# Nanobody substitutions against an XRE family antidote protein

The target is a bacterial plasmid maintenance system antidote protein of the XRE family, possibly a single domain of it.

Target sequence: MLTTATMKRRPTPPGEMLLEEYLKPAGITQVALAAKMGVPIQRVNGIIAGRRAVTAETAILLSRALGTTPELWLNLQVAVDLWDAQQRMPRGRLVARAHAPAHPAGNPVARSVRRRDR

Starting nanobody, numbered sequentially along the chain: EVQLVESGGGLVQTGGSLRLSCTASGSISGFFFMGWYRQVPGTQYELVAGITSAGFTRYEDSVKGRFTISRDNAKNTLYLQMNSLKPEDTGMYYCAGRDGVTLRQSWGQGTQVTVSS

This is the structural model for those sequences.
Amino acid sequence: MLTTATMKRRPTPPGEMLLEEYLKPAGITQVALAAKMGVPIQRVNGIIAGRRAVTAETAILLSRALGTTPELWLNLQVAVDLWDAQQRMPRGRLVARAHAPAHPAGNPVARSVRRRDR
Amino acid sequence: EVQLVESGGGLVQTGGSLRLSCTASGSISGFFFMGWYRQVPGTQYELVAGITSAGFTRYEDSVKGRFTISRDNAKNTLYLQMNSLKPEDTGMYYCAGRDGVTLRQSWGQGTQVTVSS
Repeated sequence: MLTTATMKRRPTPPGEMLLEEYLKPAGITQVALAAKMGVPIQRVNGIIAGRRAVTAETAILLSRALGTTPELWLNLQVAVDLWDAQQRMPRGRLVARAHAPAHPAGNPVARSVRRRDR
Repeated sequence: EVQLVESGGGLVQTGGSLRLSCTASGSISGFFFMGWYRQVPGTQYELVAGITSAGFTRYEDSVKGRFTISRDNAKNTLYLQMNSLKPEDTGMYYCAGRDGVTLRQSWGQGTQVTVSS
């Protein structure tokens, strides 16, 4: 189970997981995977390089070709997307005023403990 | 947890054949990759042959053309047909399976293959 609350580093993107944990250990080429999925090689290459997100359709095709679940790929994509978005988005409320008089407000801490009802 | 048990090892003369079997205590359909690994005393484990759930196979160069891996999901069994055996094929052979979701690897206890000259 991977969540942003427990991760200290960027979670493994689906393309890296695909290449390092499935293709390389099993000796499957990107061309062979694309052929099995019935998609152009550029879709597989783009996912591996991190230039293309895994969509629901692609997750289903990957799961059929590799004997996994579609949720495995989608969950990896969601985790990395959420982490990336949090790095781009200011989280000033999470660190605001904790030590305002002595602490400069130039480096937000994105997931500071927040008190929130609901 | 799926348990794996190897069988079919033994003593055989150079040029002979053996068929190894690996029987699982449950379904192997969840294993993305299954393989046979061998260890020669004083060495690290080496993948001898592997097969995916979709039927992709890979073989160590030294066994290509002599060994054939196969997988029978209905019988929850992995096989290794070993032909034209050589003394360098001697070692402890282990069956292993890698779960397609958790990536955990399950290992058998091994079966000894000894090829006499």

Nothing is measured in a lab here: structures and outcomes alike are computed.

## 1. Tryptophan in place of Leu103

The binder is altered by tryptophan in place of Leu103, in CDR3. Its predicted grip is greatly loosened. Leucine rests against target Glu21 and Tyr22, whereas the variant has no reliable placement on the target. The indole may be too bulky.

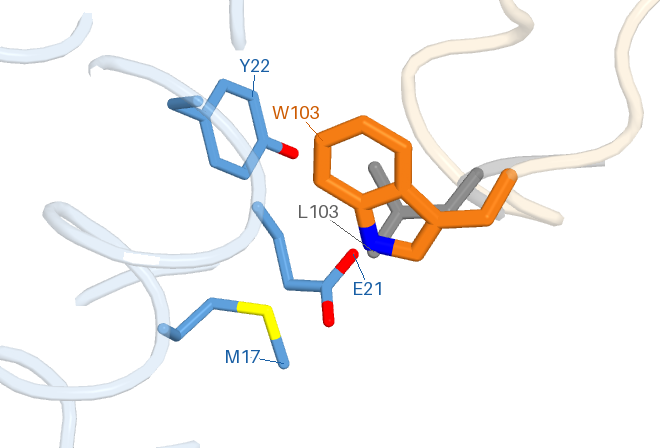
Tryptophan in place of Leu103 near target Glu21 and Tyr22, with the old side chain gray, the new one orange and target residues blue. These views use one predicted model apiece and draw its polar contacts as dashes; the description keeps to bonds found in a majority of the models.

## 2. Glycine in place of Leu103

Note on glycine in place of Leu103: predicted binding goes sharply down. The binding position becomes uncertain, probably because glycine has no side chain to cover target Glu21 and Tyr22.

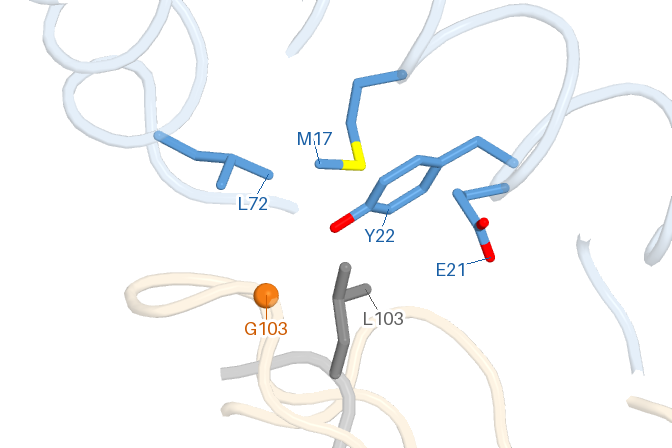
Glycine in place of Leu103, with target Glu21 and Tyr22.

## 3. Arginine in place of Phe56

The modelled interface after arginine in place of Phe56, in CDR2, is plausibly far less stable. Phenylalanine lies against target Ile28, Ala32 and Lys36, while the variant finds no dependable pose. A positive charge likely suits neither the nonpolar residues nor the lysine.

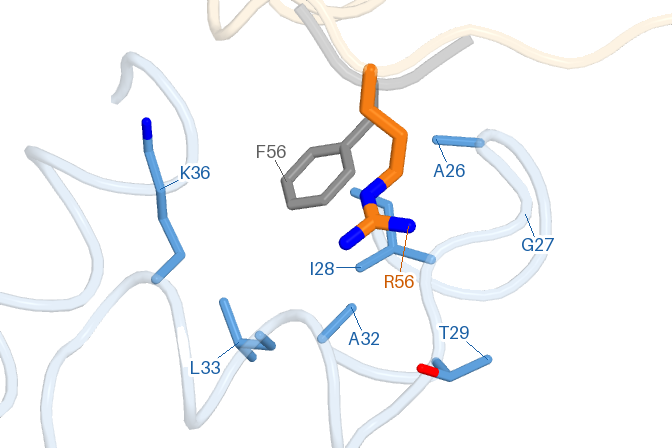
Arginine in place of Phe56, laid onto the earlier pose, with target Ile28, Ala32 and Lys36.

## 4. Methionine in place of Arg58

The binder is altered by methionine in place of Arg58, in CDR2. Its predicted grip is much weakened. Arginine hydrogen-bonds to the backbone of target Pro25 and touches Ala26 and Gly27. Methionine's side chain cannot donate that bond, which may be why the variant cannot be placed reliably.

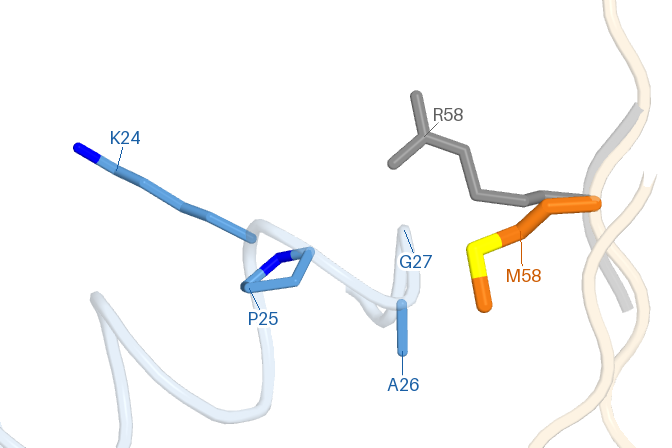
Methionine in place of Arg58, laid onto the earlier pose, with target Pro25, Ala26 and Gly27.

## 5. Leucine in place of Val101

Note on leucine in place of Val101, in CDR3: predicted binding stays about level. Valine only grazes target Leu72, and leucine grazes Thr69 and Leu72, so the extra carbon seems to add little. The starting design is kept.

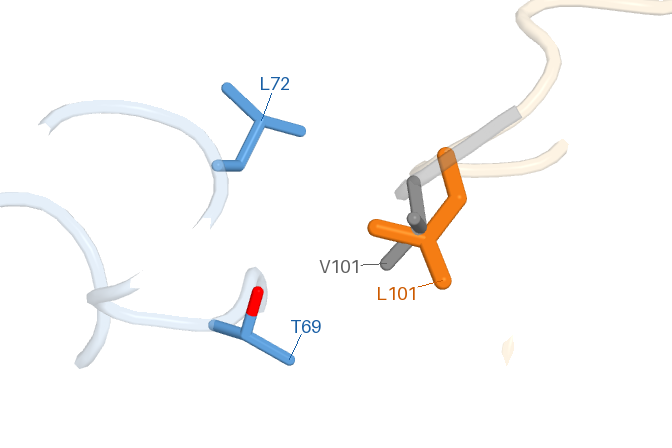
Leucine in place of Val101, with target Thr69 and Leu72.

## 6. Methionine in place of Leu103

The modelled interface after methionine in place of Leu103 is plausibly less stable. No trustworthy pose replaces leucine's fit against target Glu21 and Tyr22. Methionine is also hydrophobic, so leucine's branched shape may matter.

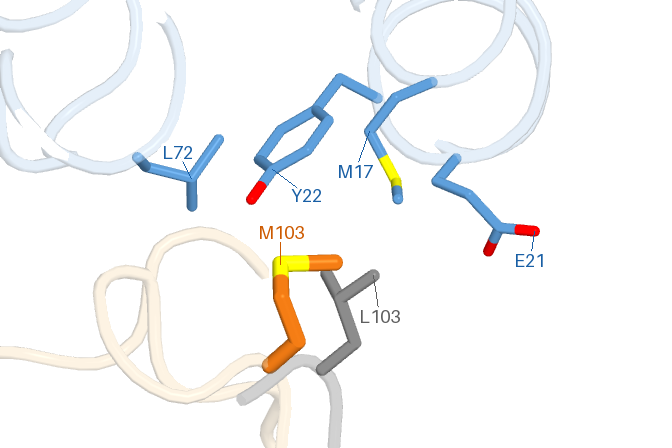
Methionine in place of Leu103, with target Glu21 and Tyr22.

## 7. Aspartate in place of Leu103

The binder is altered by aspartate in place of Leu103. Its predicted grip is loosened, and its placement is again uncertain. A carboxylate may be repelled by target Glu21 and would cover Tyr22 poorly.

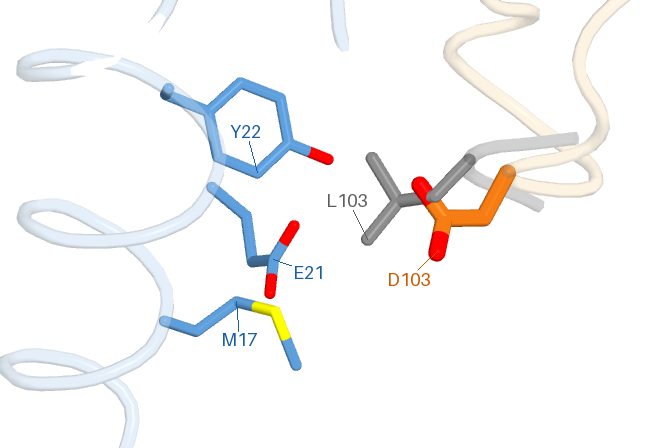
Aspartate in place of Leu103, laid onto the earlier pose, with target Glu21 and Tyr22.

## 8. Tyrosine in place of Thr52

Note on tyrosine in place of Thr52, in CDR2: predicted binding drops steeply. Threonine just brushes target Ala26 and Ile28. The variant has no convincing pose, suggesting too little room for a ring. The starting design remains the best so far.

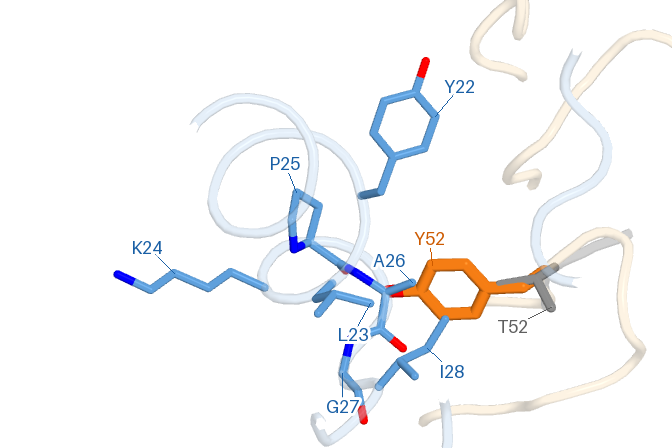
Tyrosine in place of Thr52, laid onto the earlier pose, with target Ala26 and Ile28.

## 9. Asparagine in place of Val101

The modelled interface after asparagine in place of Val101 is plausibly more stable. Where valine skimmed target Leu72, asparagine sits against Thr68 and Leu72 and hydrogen-bonds to the Thr69 backbone, and the pose shifts. The amide seems to give this target loop a polar partner that valine and leucine cannot. Asn101 is carried forward.

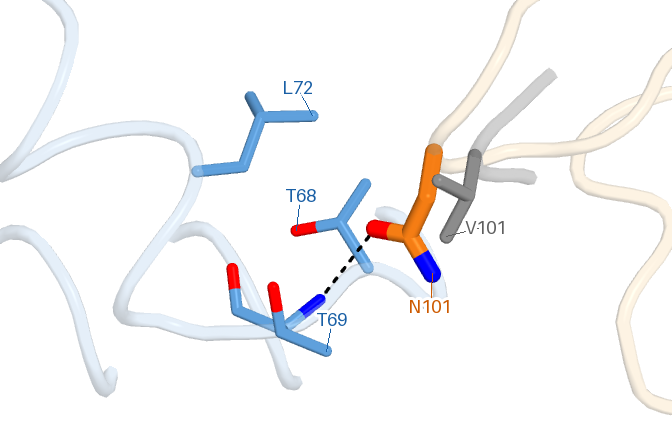
Asparagine in place of Val101, with target Thr68, Thr69 and Leu72.

## 10. Glutamine in place of Ala54

The binder is altered by glutamine in place of Ala54, in CDR2. Its predicted grip is tightened. Alanine meets only target Ala65, while glutamine also reaches Leu66, probably covering more of this helix end. The best design so far now has Gln54 and Asn101.

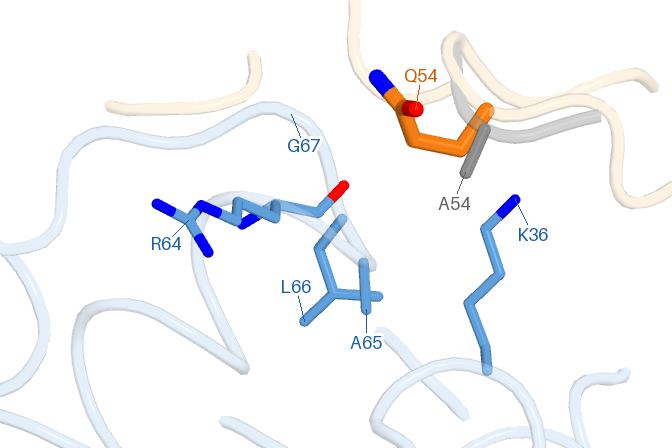
Glutamine in place of Ala54, with target Ala65 and Leu66.

## 11. Leucine in place of Asn101

Note on leucine in place of Asn101: predicted binding falls a long way. In the best design so far, asparagine contacts target Thr68 and hydrogen-bonds to both the backbone and side chain of Thr69. Leucine merely brushes Thr69. It was a neutral replacement for valine, apparently because valine had no such bonds to lose.

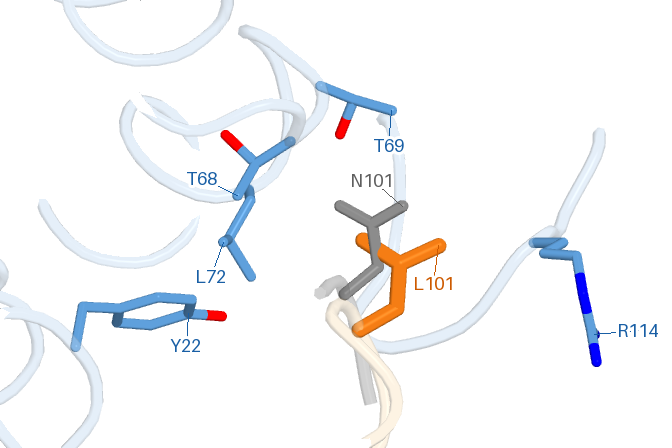
Leucine in place of Asn101, with target Thr68 and Thr69.

## 12. Histidine in place of Ser53

The modelled interface after histidine in place of Ser53, in CDR2, is plausibly less stable. Serine's hydrogen bond to the target Leu66 backbone gives way to a contact with Gly67. Binder Gln54 gains a bond to the target Arg64 backbone but leaves Leu66, an exchange that apparently does not compensate.

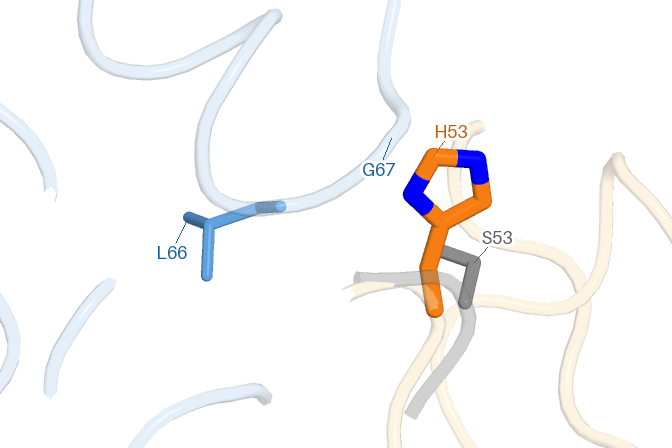
Histidine in place of Ser53, with target Leu66 and Gly67.

## 13. Aspartate in place of Gly100

The binder is altered by aspartate in place of Gly100, in CDR3. Its predicted grip is greatly loosened. Glycine hydrogen-bonds to target Tyr22 through its own backbone. Aspartate also bonds to Tyr22 and presses against it and Leu72, but the pose shifts. Binder Phe33 gains target Pro25, and binder Gln54 trades Ala65 for a bond to Lys36. Binder Phe56 loses Ile28 and Lys36. Accommodating a side chain at 100 seems to disturb the wider fit.

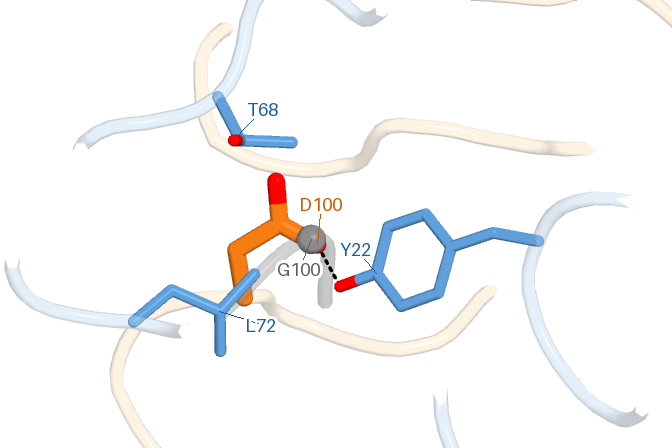
Aspartate in place of Gly100, the old binder laid onto the new pose, with target Tyr22 and Leu72.

## 14. Tryptophan in place of Phe56

Note on tryptophan in place of Phe56: predicted binding goes up. Tryptophan keeps target Ile28 and Lys36 but loses Ala32, and binder Gln54 loses target Ala65. These contacts do not explain the gain, though a broader ring may cover its remaining partners better. Trp56 joins Gln54 and Asn101 in the best design so far.

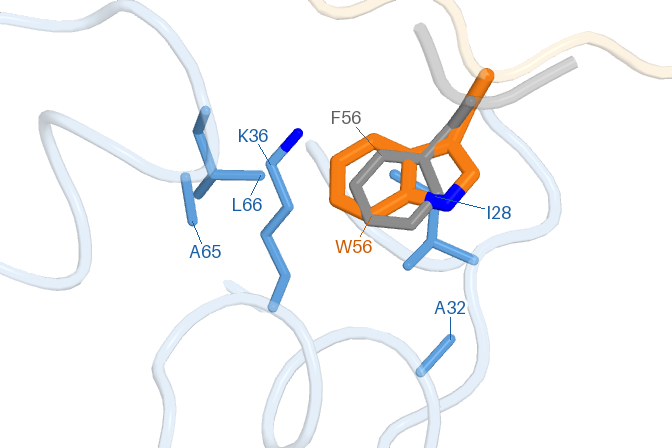
Tryptophan in place of Phe56, with target Ile28, Ala32 and Lys36.

## 15. Leucine in place of Phe33

The modelled interface after leucine in place of Phe33, in CDR1, is plausibly as stable as before. Both side chains lie against target Pro25 and Ala26, so nonpolar cover without a ring appears sufficient. Phe33 is retained.

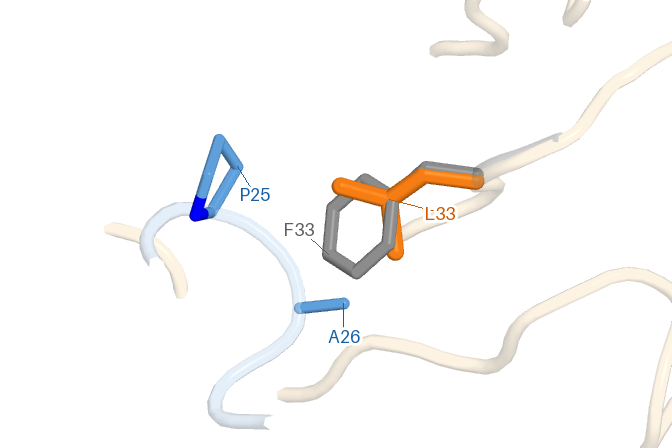
Leucine in place of Phe33, with target Pro25 and Ala26.

## 16. Histidine in place of Gly100

The binder is altered by histidine in place of Gly100. Its predicted grip is much weakened. The backbone bond to target Tyr22 survives and histidine meets Thr68, but binder Asn101 loses both Thr68 and its bond to the Thr69 backbone. Like aspartate, histidine seems to gain contacts at the expense of more useful ones.

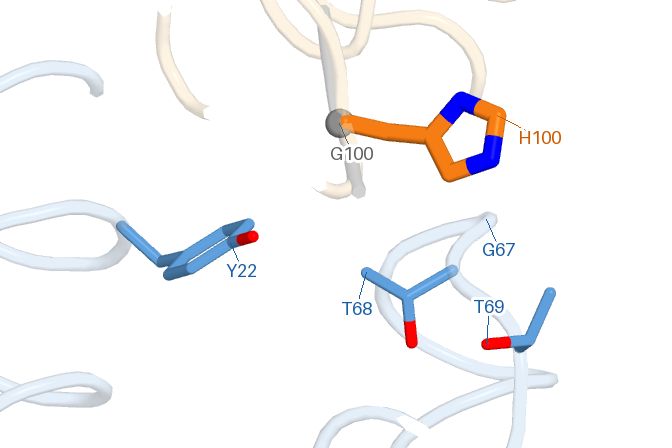
Histidine in place of Gly100, with target Tyr22, Thr68 and Thr69.

## 17. Tryptophan in place of Phe32

Note on tryptophan in place of Phe32, in CDR1: predicted binding goes far down. Phenylalanine spans target Tyr22, Ala26 and Leu66, and tryptophan keeps only the first two. Binder Trp56 gains target Ala32, but binder Ser53 loses its bond to Leu66 and binder Asn101 loses Thr68. The larger ring may unseat neighboring loops.

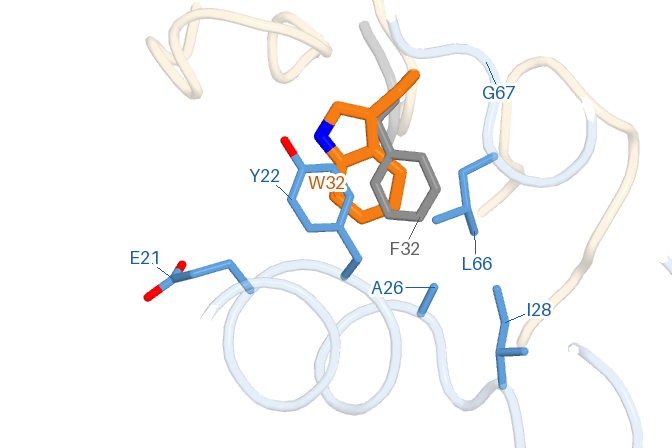
Tryptophan in place of Phe32, with target Tyr22, Ala26 and Leu66.

## 18. Leucine in place of Phe32

The modelled interface after leucine in place of Phe32 is plausibly far less stable. Leucine gives up all of phenylalanine's partners for target Gly67 and Thr68. Binder Trp56 gains target Ala32 and a bond to the Ala65 backbone, yet the Ser53 bond and Asn101's contact with Thr68 are again lost. This spot appears to need phenylalanine's size and shape.

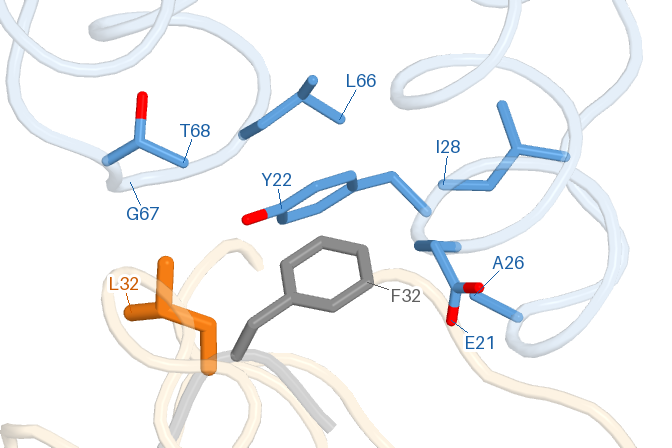
Leucine in place of Phe32, with target Tyr22, Ala26, Leu66, Gly67 and Thr68.

## The final design

The best design is variant 14, which carries Gln54, Trp56 and Asn101 and is predicted to bind far better than the start, with a confidently modelled interface.

Final sequence: EVQLVESGGGLVQTGGSLRLSCTASGSISGFFFMGWYRQVPGTQYELVAGITSQGWTRYEDSVKGRFTISRDNAKNTLYLQMNSLKPEDTGMYYCAGRDGNTLRQSWGQGTQVTVSS

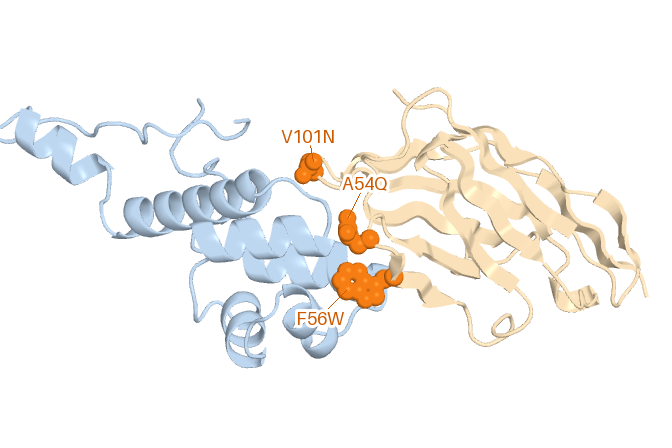
The final complex, target pale blue and binder pale orange, with side chains that differ from the start as orange spheres.

## What this target wants

The predictions favor closely fitted hydrophobic side chains: binder Phe32 across target Tyr22, Ala26 and Leu66, and binder Leu103 against Glu21 and Tyr22. They favor an aromatic at binder position 56, preferably tryptophan, over target Ile28 and Lys36. Position 33 accepts phenylalanine or leucine, and glutamine at 54 reaches target Leu66.

They also favor polar partners for the target's backbone: binder Ser53 for Leu66, binder Arg58 for Lys24 and Pro25, and binder Asn101 for Thr69, whose side chain it bonds as well. Binder Gly100 bonds to target Tyr22 through its backbone. Binder Arg98 forms a salt bridge with target Glu21, though no variant tests its value.

The predictions disfavor side chains at binder position 100, large rings at 52 and 53, arginine at 56, nonpolar residues at 58 and 101, and every replacement tried at 32 and 103. Added contacts tend not to help when they displace existing hydrogen bonds or shift the binder away from its hydrophobic partners.